Mutating a minibinder against a DUF2844 protein

The target is a DUF2844 domain-containing protein from a Gammaproteobacteria bacterium. Its site combines a hydrophobic surface of helices and strands with loops bearing histidine and arginine.

Target sequence: MTPLSSQRVRAFARLLAPIALSVALPSITQAALGGTEASVEVDRVRMKAALKTSQTALYTVHEMQTPSGITVREFVSPAGVVFAVTWQGPFMPDLRQTLGAYFPIFQTAPPTARFGHSHLMVERSDLVVRSGGHLRSFFGLAYVPRLVPAGVAADQLK

Starting binder: QDPNEDYVVFFYKFFMRNEDEKDKKKLEELAVKKFREKYPKDDPSVEEVKMHFEGFYKIYVEQ

Co-folded model of the target and the binder:
């Protein structure tokens, strides 16, 4: 009677290592504003967008072009955080998606005293939004002041 | 009414003023009527206004 060798134990070990295909869902990435750079791909997929990435000295720009003709730009700081988003197109983008965790603030915040002039403006310490549109030309900008990199004039982003 | 008011401001005010109306179809019909009254020089089609309404309805009403 021959004792089992280490080689035969290896054969049993192969049978004991089935891969459980549990798809580890990634942590829910905060989409768009306030999210990480990984959230840009989530946003691209949701918008069914073509993506173009460019880089400046101060931030990375992820430009997404939707099938409906909307351009959405997500601005990523050196810290890897989406600190601003912009949009331009014939219709409003899905602001629930583009503002991410900041959408409830936008949805419920009273507009500033300048509300009734040209654009919708929300101006808070934790969120600034400017949104407008006329004649199939909608545009907007949202940013989180505390996330804006040094040297960036976030209110001028396009 | 300010004739230079952006469509974004128009729809924000519209949904705030009509927050109690639950019937989406009634809201849409009212929005089309009021939008075309406010922006006659833009000459918007009914279908065009309905597309804008749908976009803002998703922002202000849907959960």

Every structure and binding change here is computed from predicted interfaces, and none is measured. The binder has 63 residues, so all higher numbers belong to the target.

At the start, binder D6, Y7 and V8 lie along the target strand around G133. Binder D42 meets H134 and L135 from a loop, while helix 3 stretches from R136 past F91 toward F106. Each design mutates the parent sequence, meaning the best so far.

Q: Is K13F/D42L/K58E/I59L predicted to hurt or help binding?

A: It hurts, badly, leaving no reliable pose. Leucine cannot keep D42's side-chain hydrogen bond to target H134, and I59L reshapes a contact with L95, F103 and F106. Either could contribute.

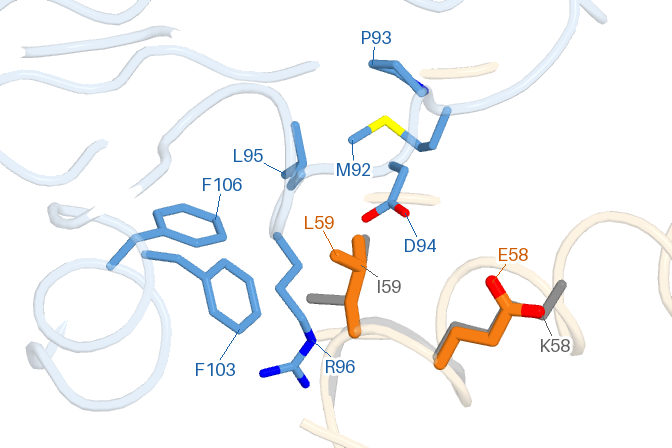
I59L and K58E overlaid on the parent pose near target L95, R96 and F106, with old side chains gray, new ones orange and target residues blue. The close-ups each come from a single predicted structure, whose polar contacts are dashed; some don't hold up in repeat predictions, and the text doesn't count them.

Q: If we introduce E48A/F56V/I59M/Y60M, should the binder improve?

A: No, expect a steep decline, with no dependable placement. Alanine cannot form E48's salt bridge to target R136, and valine probably covers less of M92 and F138 than F56 does.

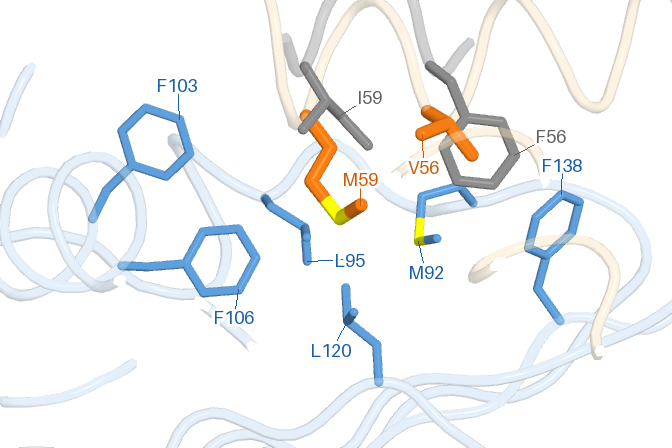
I59M and F56V near target M92, L95 and F138.

Q: How would you describe the predicted impact of D2H/Y39F?

A: Negligible, most likely. Binder position 39 leaves target H134, and D42 loses its hydrogen bond there, suggesting that these contacts are dispensable here. The parent sequence stays.

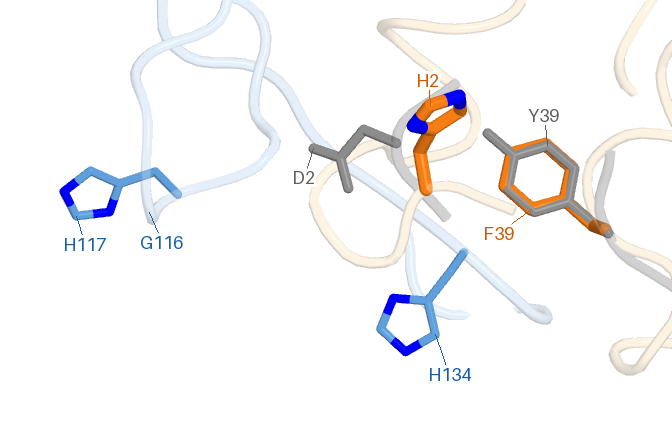
Y39F and D2H near target H134 and H117.

Q: Would you classify G55N/Q63P as likely affinity-enhancing, affinity-reducing or neutral?

A: Affinity-enhancing, by prediction, and both mutations carry forward. N55 in helix 3 brushes target F91 and M92, and terminal P63 gains a backbone hydrogen bond to R96, although D6 loses its bond to H119. Proline may steady the tail, but either mutation could be responsible.

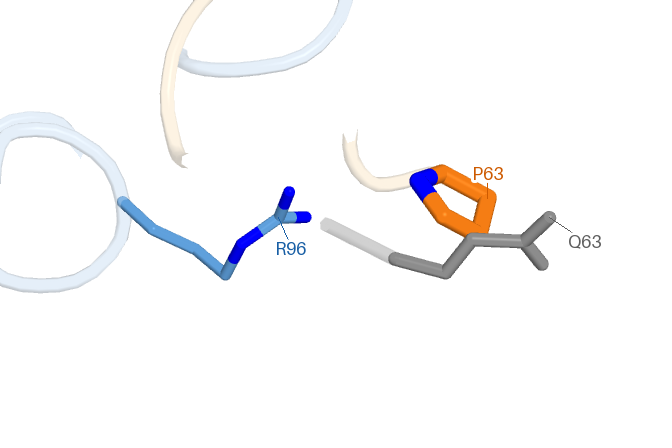
Q63P beside target R96.

Q: Which direction does modelled binding move with V8H/V9Y/Y60I/P63D?

A: Sharply downward, and the pose becomes uncertain. Binder V8, in helix 1, nestles against target L120, S131, G132 and F138, where a larger, polar histidine may fit poorly. Tyrosine also adds bulk where V9 meets F115 and H119.

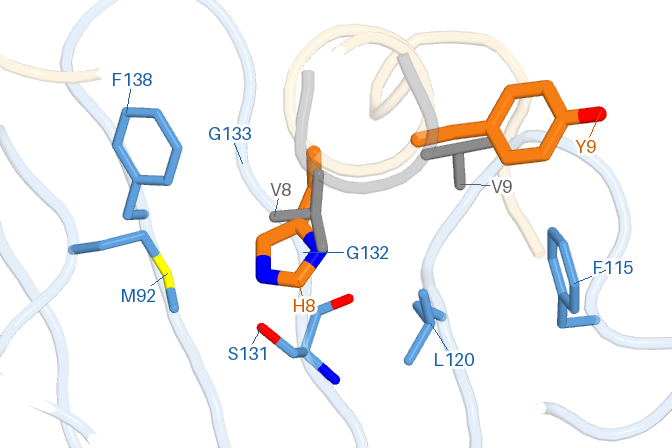
V8H and V9Y overlaid on the parent pose near target F115, L120 and F138.

Q: Is it true that D43P/V49I would leave predicted binding unaffected?

A: No, it would drop steeply. Neither position holds a steady target contact, but neighbouring D42 loses both H134 and L135, while V9 trades F115 for A113. Proline placed just before P44 may distort the binder loop.

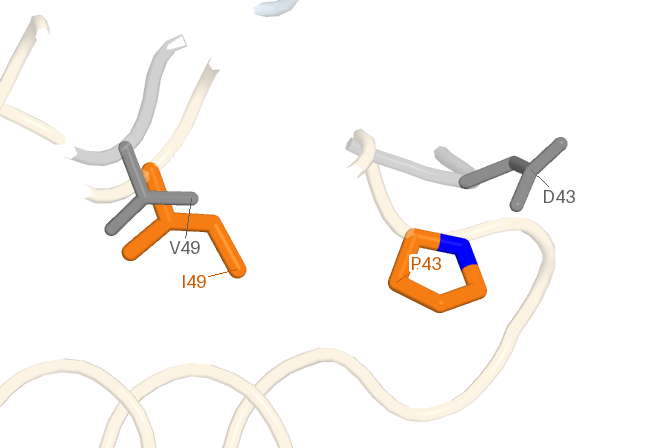
D43P and V49I, with no target residue near enough to draw.

Q: Should we expect D43P/E54D to hurt or help binding?

A: Expect it to hurt greatly. Again the mutated residues lack steady contacts and D42 lets go of H134 and L135, while E62 also loses its backbone bond to Q107. The repetition suggests that consecutive prolines suit this loop poorly.

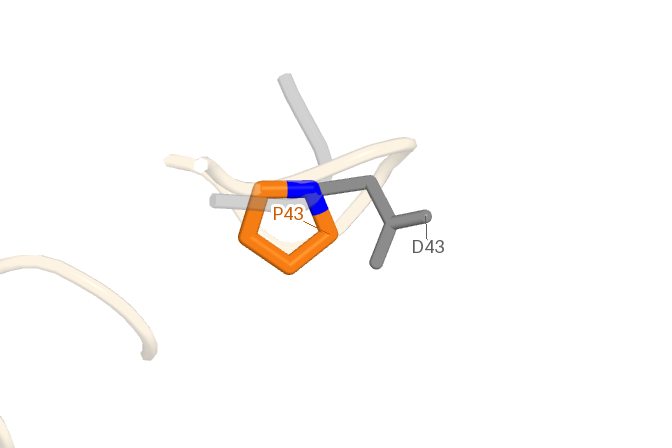
D43P, with no target residue in drawing range.

Q: With D2E/Y7F/E48D/I59M, should we expect improvement?

A: No, expect a large decline and no trustworthy pose. Phenylalanine lacks the hydroxyl that Y7 offers the backbone of target L135, and a shorter acid at 48 may struggle to reach R136. The mutations' separate effects remain unknown.

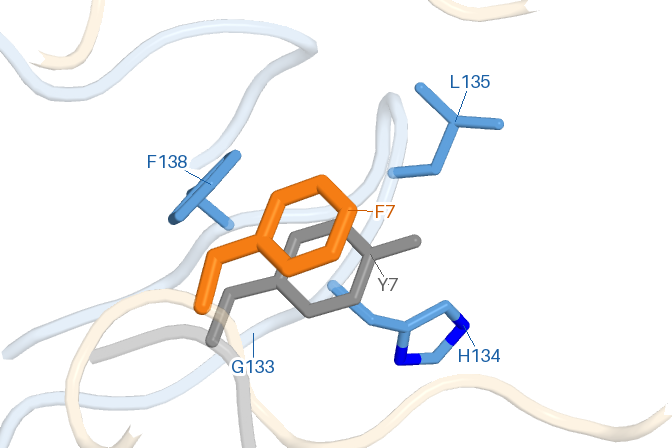
Y7F near target G133, H134, L135 and F138.

Q: What impact is N4D/S45T/N55P/E62P predicted to have?

A: Negative, most likely. P55 settles against target M92, and K58 and V61 engage R96. However, position 62 loses its backbone bonds to R96 and Q107, Y7 its bond to L135, and V9 its contact with F115. Proline has no amide hydrogen and may strain helix 3 or the tail.

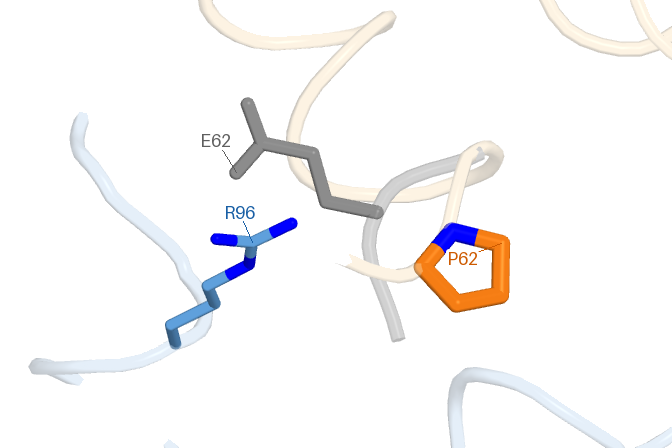
E62P beside target R96.

Q: How would you classify the expected effect of V9T/D20G/D43P/P44V on affinity?

A: Affinity-enhancing in the model, so this becomes the parent sequence. T9 exchanges valine's packing for a hydrogen bond to the backbone of target S118. P43 now rests on L135 and makes a backbone bond to R136, although Y7's bond to L135 and Y39's contact with H134 disappear. Replacing P44 plausibly lets the loop accommodate proline at 43, though no design isolates this.

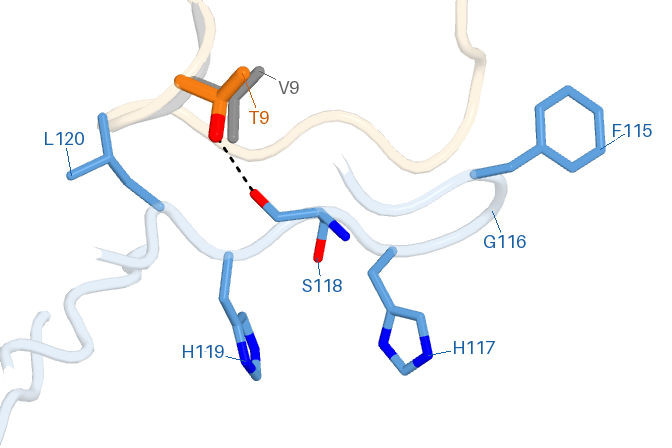
V9T near target F115, S118 and H119.

Q: Which way does predicted binding move with N4M/Y7R/V8F/E62Q?

A: Far downward, with no convincing placement. Y7 lies across target H134, L135 and F138, and arginine swaps its ring for a flexible, charged chain. Phenylalanine may also overfill V8's space against the strand.

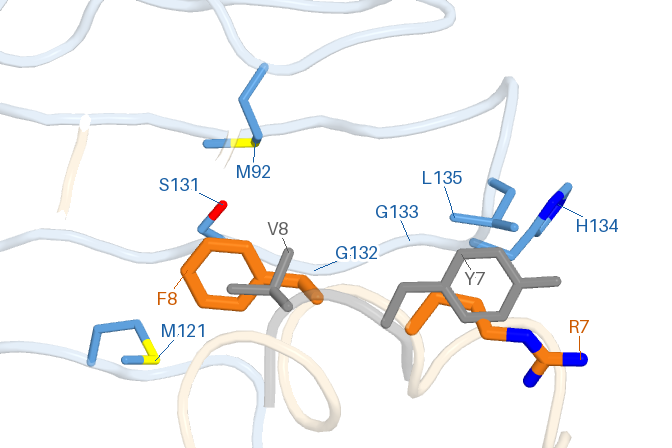
V8F and Y7R near target G132, G133, H134 and L135.

Q: Would D6Q/V8P/Y60A/P63L leave computed binding unchanged?

A: No, it would fall heavily, and the pose is unresolved. Binder D6 hydrogen-bonds to the backbone of target G133, a geometry that longer glutamine may miss. Proline at 8 could further disturb the adjoining backbone.

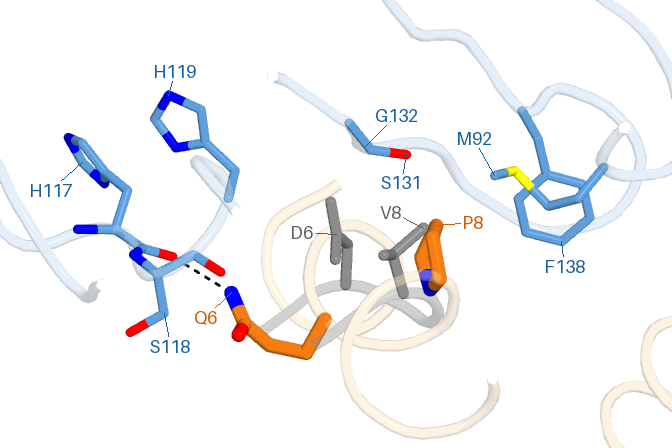
V8P and D6Q near target S118, G132 and F138.

Q: Does N4L/D6N/H52K/P63E hurt or help in the model?

A: It hurts severely, and no clear pose emerges. D6N removes a charge beside the target strand, while H52K removes a ring lying against F91 and F138. Both are plausible causes.

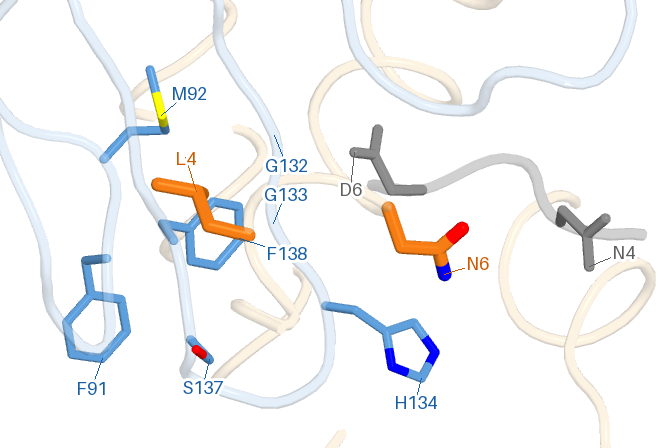
D6N and N4L overlaid on the parent pose near target G132, G133 and H134.

Q: If we introduce Y7T/V8A, should the binder improve?

A: No, expect a large decline. T7 keeps the backbone bond to target G133 and A8 adds its own, but alanine no longer reaches L120 or S131. Binder D42 loses H134 and L135, and P43 also leaves L135. Backbone pairing apparently cannot replace side-chain packing.

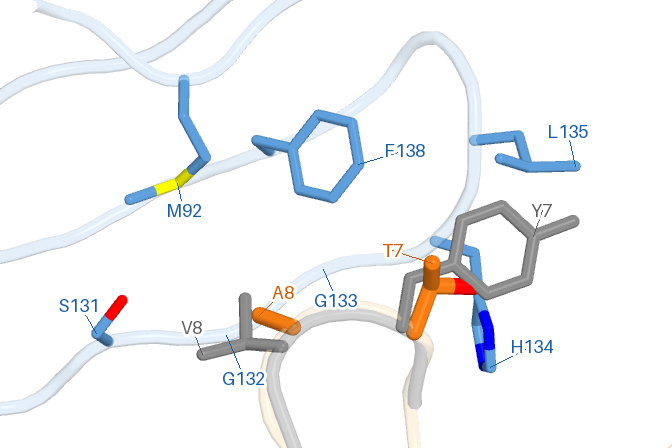
Y7T and V8A near target S131, G133, L135 and F138.

Q: How would you describe the expected impact of V8S/T9V/D42S/E62Q?

A: Strongly negative, most likely, and the binder cannot be placed with confidence. Small, polar serine seems a poor substitute for V8 against target L120 and F138, and at 42 it may fall short of H134.

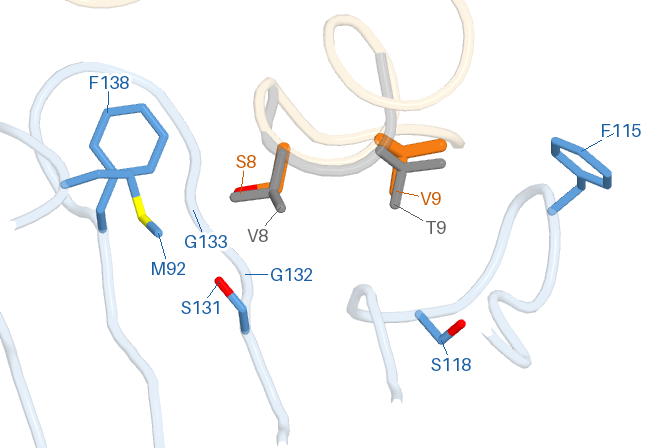
V8S and T9V near target S118, G132 and F138.

Q: Is Y7F/P43W predicted to be affinity-enhancing, affinity-reducing or neutral?

A: Affinity-reducing, by a wide computed margin. F7 keeps most of tyrosine's contacts, and W43 lies against target H134 and L135, but D42 loses both. Bulky tryptophan may displace its neighbour, and new hydrogen bonds from P3 and D6 apparently do not compensate.

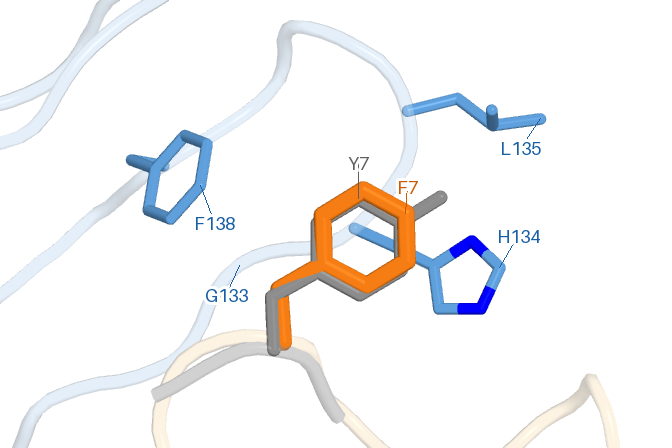
Y7F beside target H134, L135 and F138.

Q: Where does modelled binding go with E5Q/D42N/P43E/I59V?

A: Steeply downward, without a credible pose. The loop facing target L135 loses proline's rigidity, and position 59 becomes smaller against M92 and L95. Either might loosen the fit.

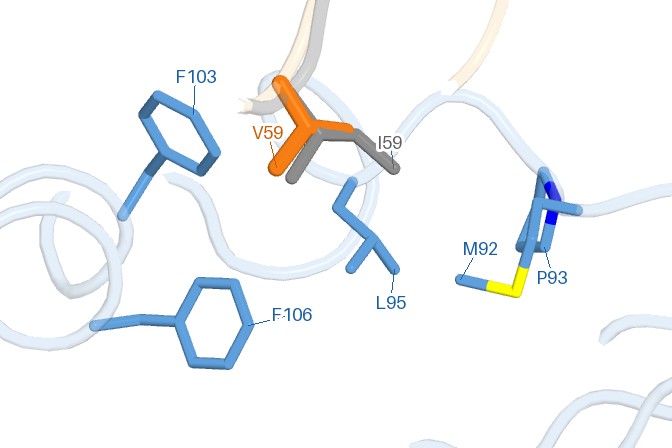
I59V overlaid on the parent pose near target M92, L95 and F106.

Q: Is it true that K13R/K25E/K38R/M51Q would leave predicted binding unaffected?

A: No, it would rise, and this becomes the parent sequence. Q51 rests on target F91 as methionine does, and the other positions, in helices 1 and 2, make no lasting target contact. The contacts do not explain the gain.

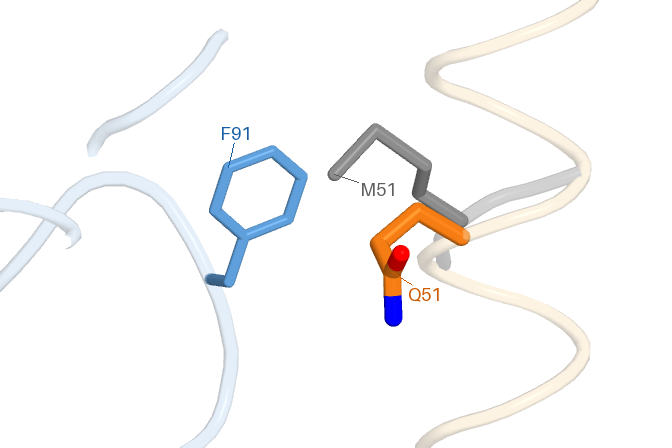
M51Q beside target F91.

Q: Is D6L/N55K/Y60H/P63H expected to hurt or help binding?

A: It hurts greatly, leaving the pose in doubt. Leucine cannot supply D6's side-chain hydrogen bond to target G133, and losing P63 may loosen the tail beside R96.

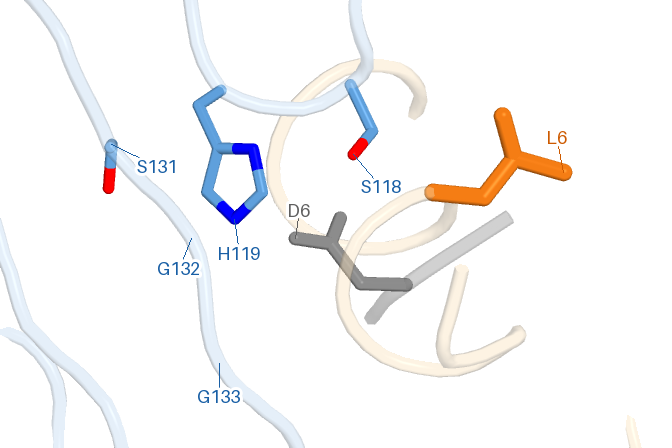
D6L near target S118, G132 and G133.

The best design overall carries V9T/K13R/D20G/K25E/K38R/D43P/P44V/M51Q/G55N/Q63P. It is predicted to be far better than the start, and its interface is modelled with confidence.

Final binder: QDPNEDYVTFFYRFFMRNEGEKDKEKLEELAVKKFRERYPKDPVSVEEVKQHFENFYKIYVEP

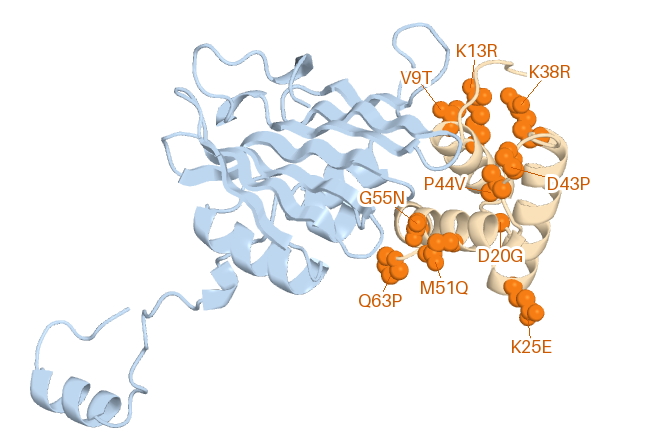
The final complex, with the target pale blue, the binder pale orange and side chains that differ from the start as orange spheres.

Along the target strand, the predictions favor aspartate at binder position 6 to bond with G133, tyrosine at 7 to cover H134, L135 and F138, and compact, hydrophobic valine at 8, with aromatic Y12 nearby on P111 and L120. In the loop, they favor D42 and P43 against L135, followed by valine.

On helix 3, they favor glutamate at 48 reaching R136, rings at 52 and 56 over F91, M92 and F138, and isoleucine at 59 against L95 and F106. Position 51 accepts methionine or glutamine, and the E62 and P63 tail holds R96 through backbone bonds.

Because the mutations come in groups, the cautions are inferences. The predictions argue against resizing V8, replacing D6, Y7 or I59, placing prolines at both 43 and 44 or both 55 and 62, and pulling D42 away from target L135.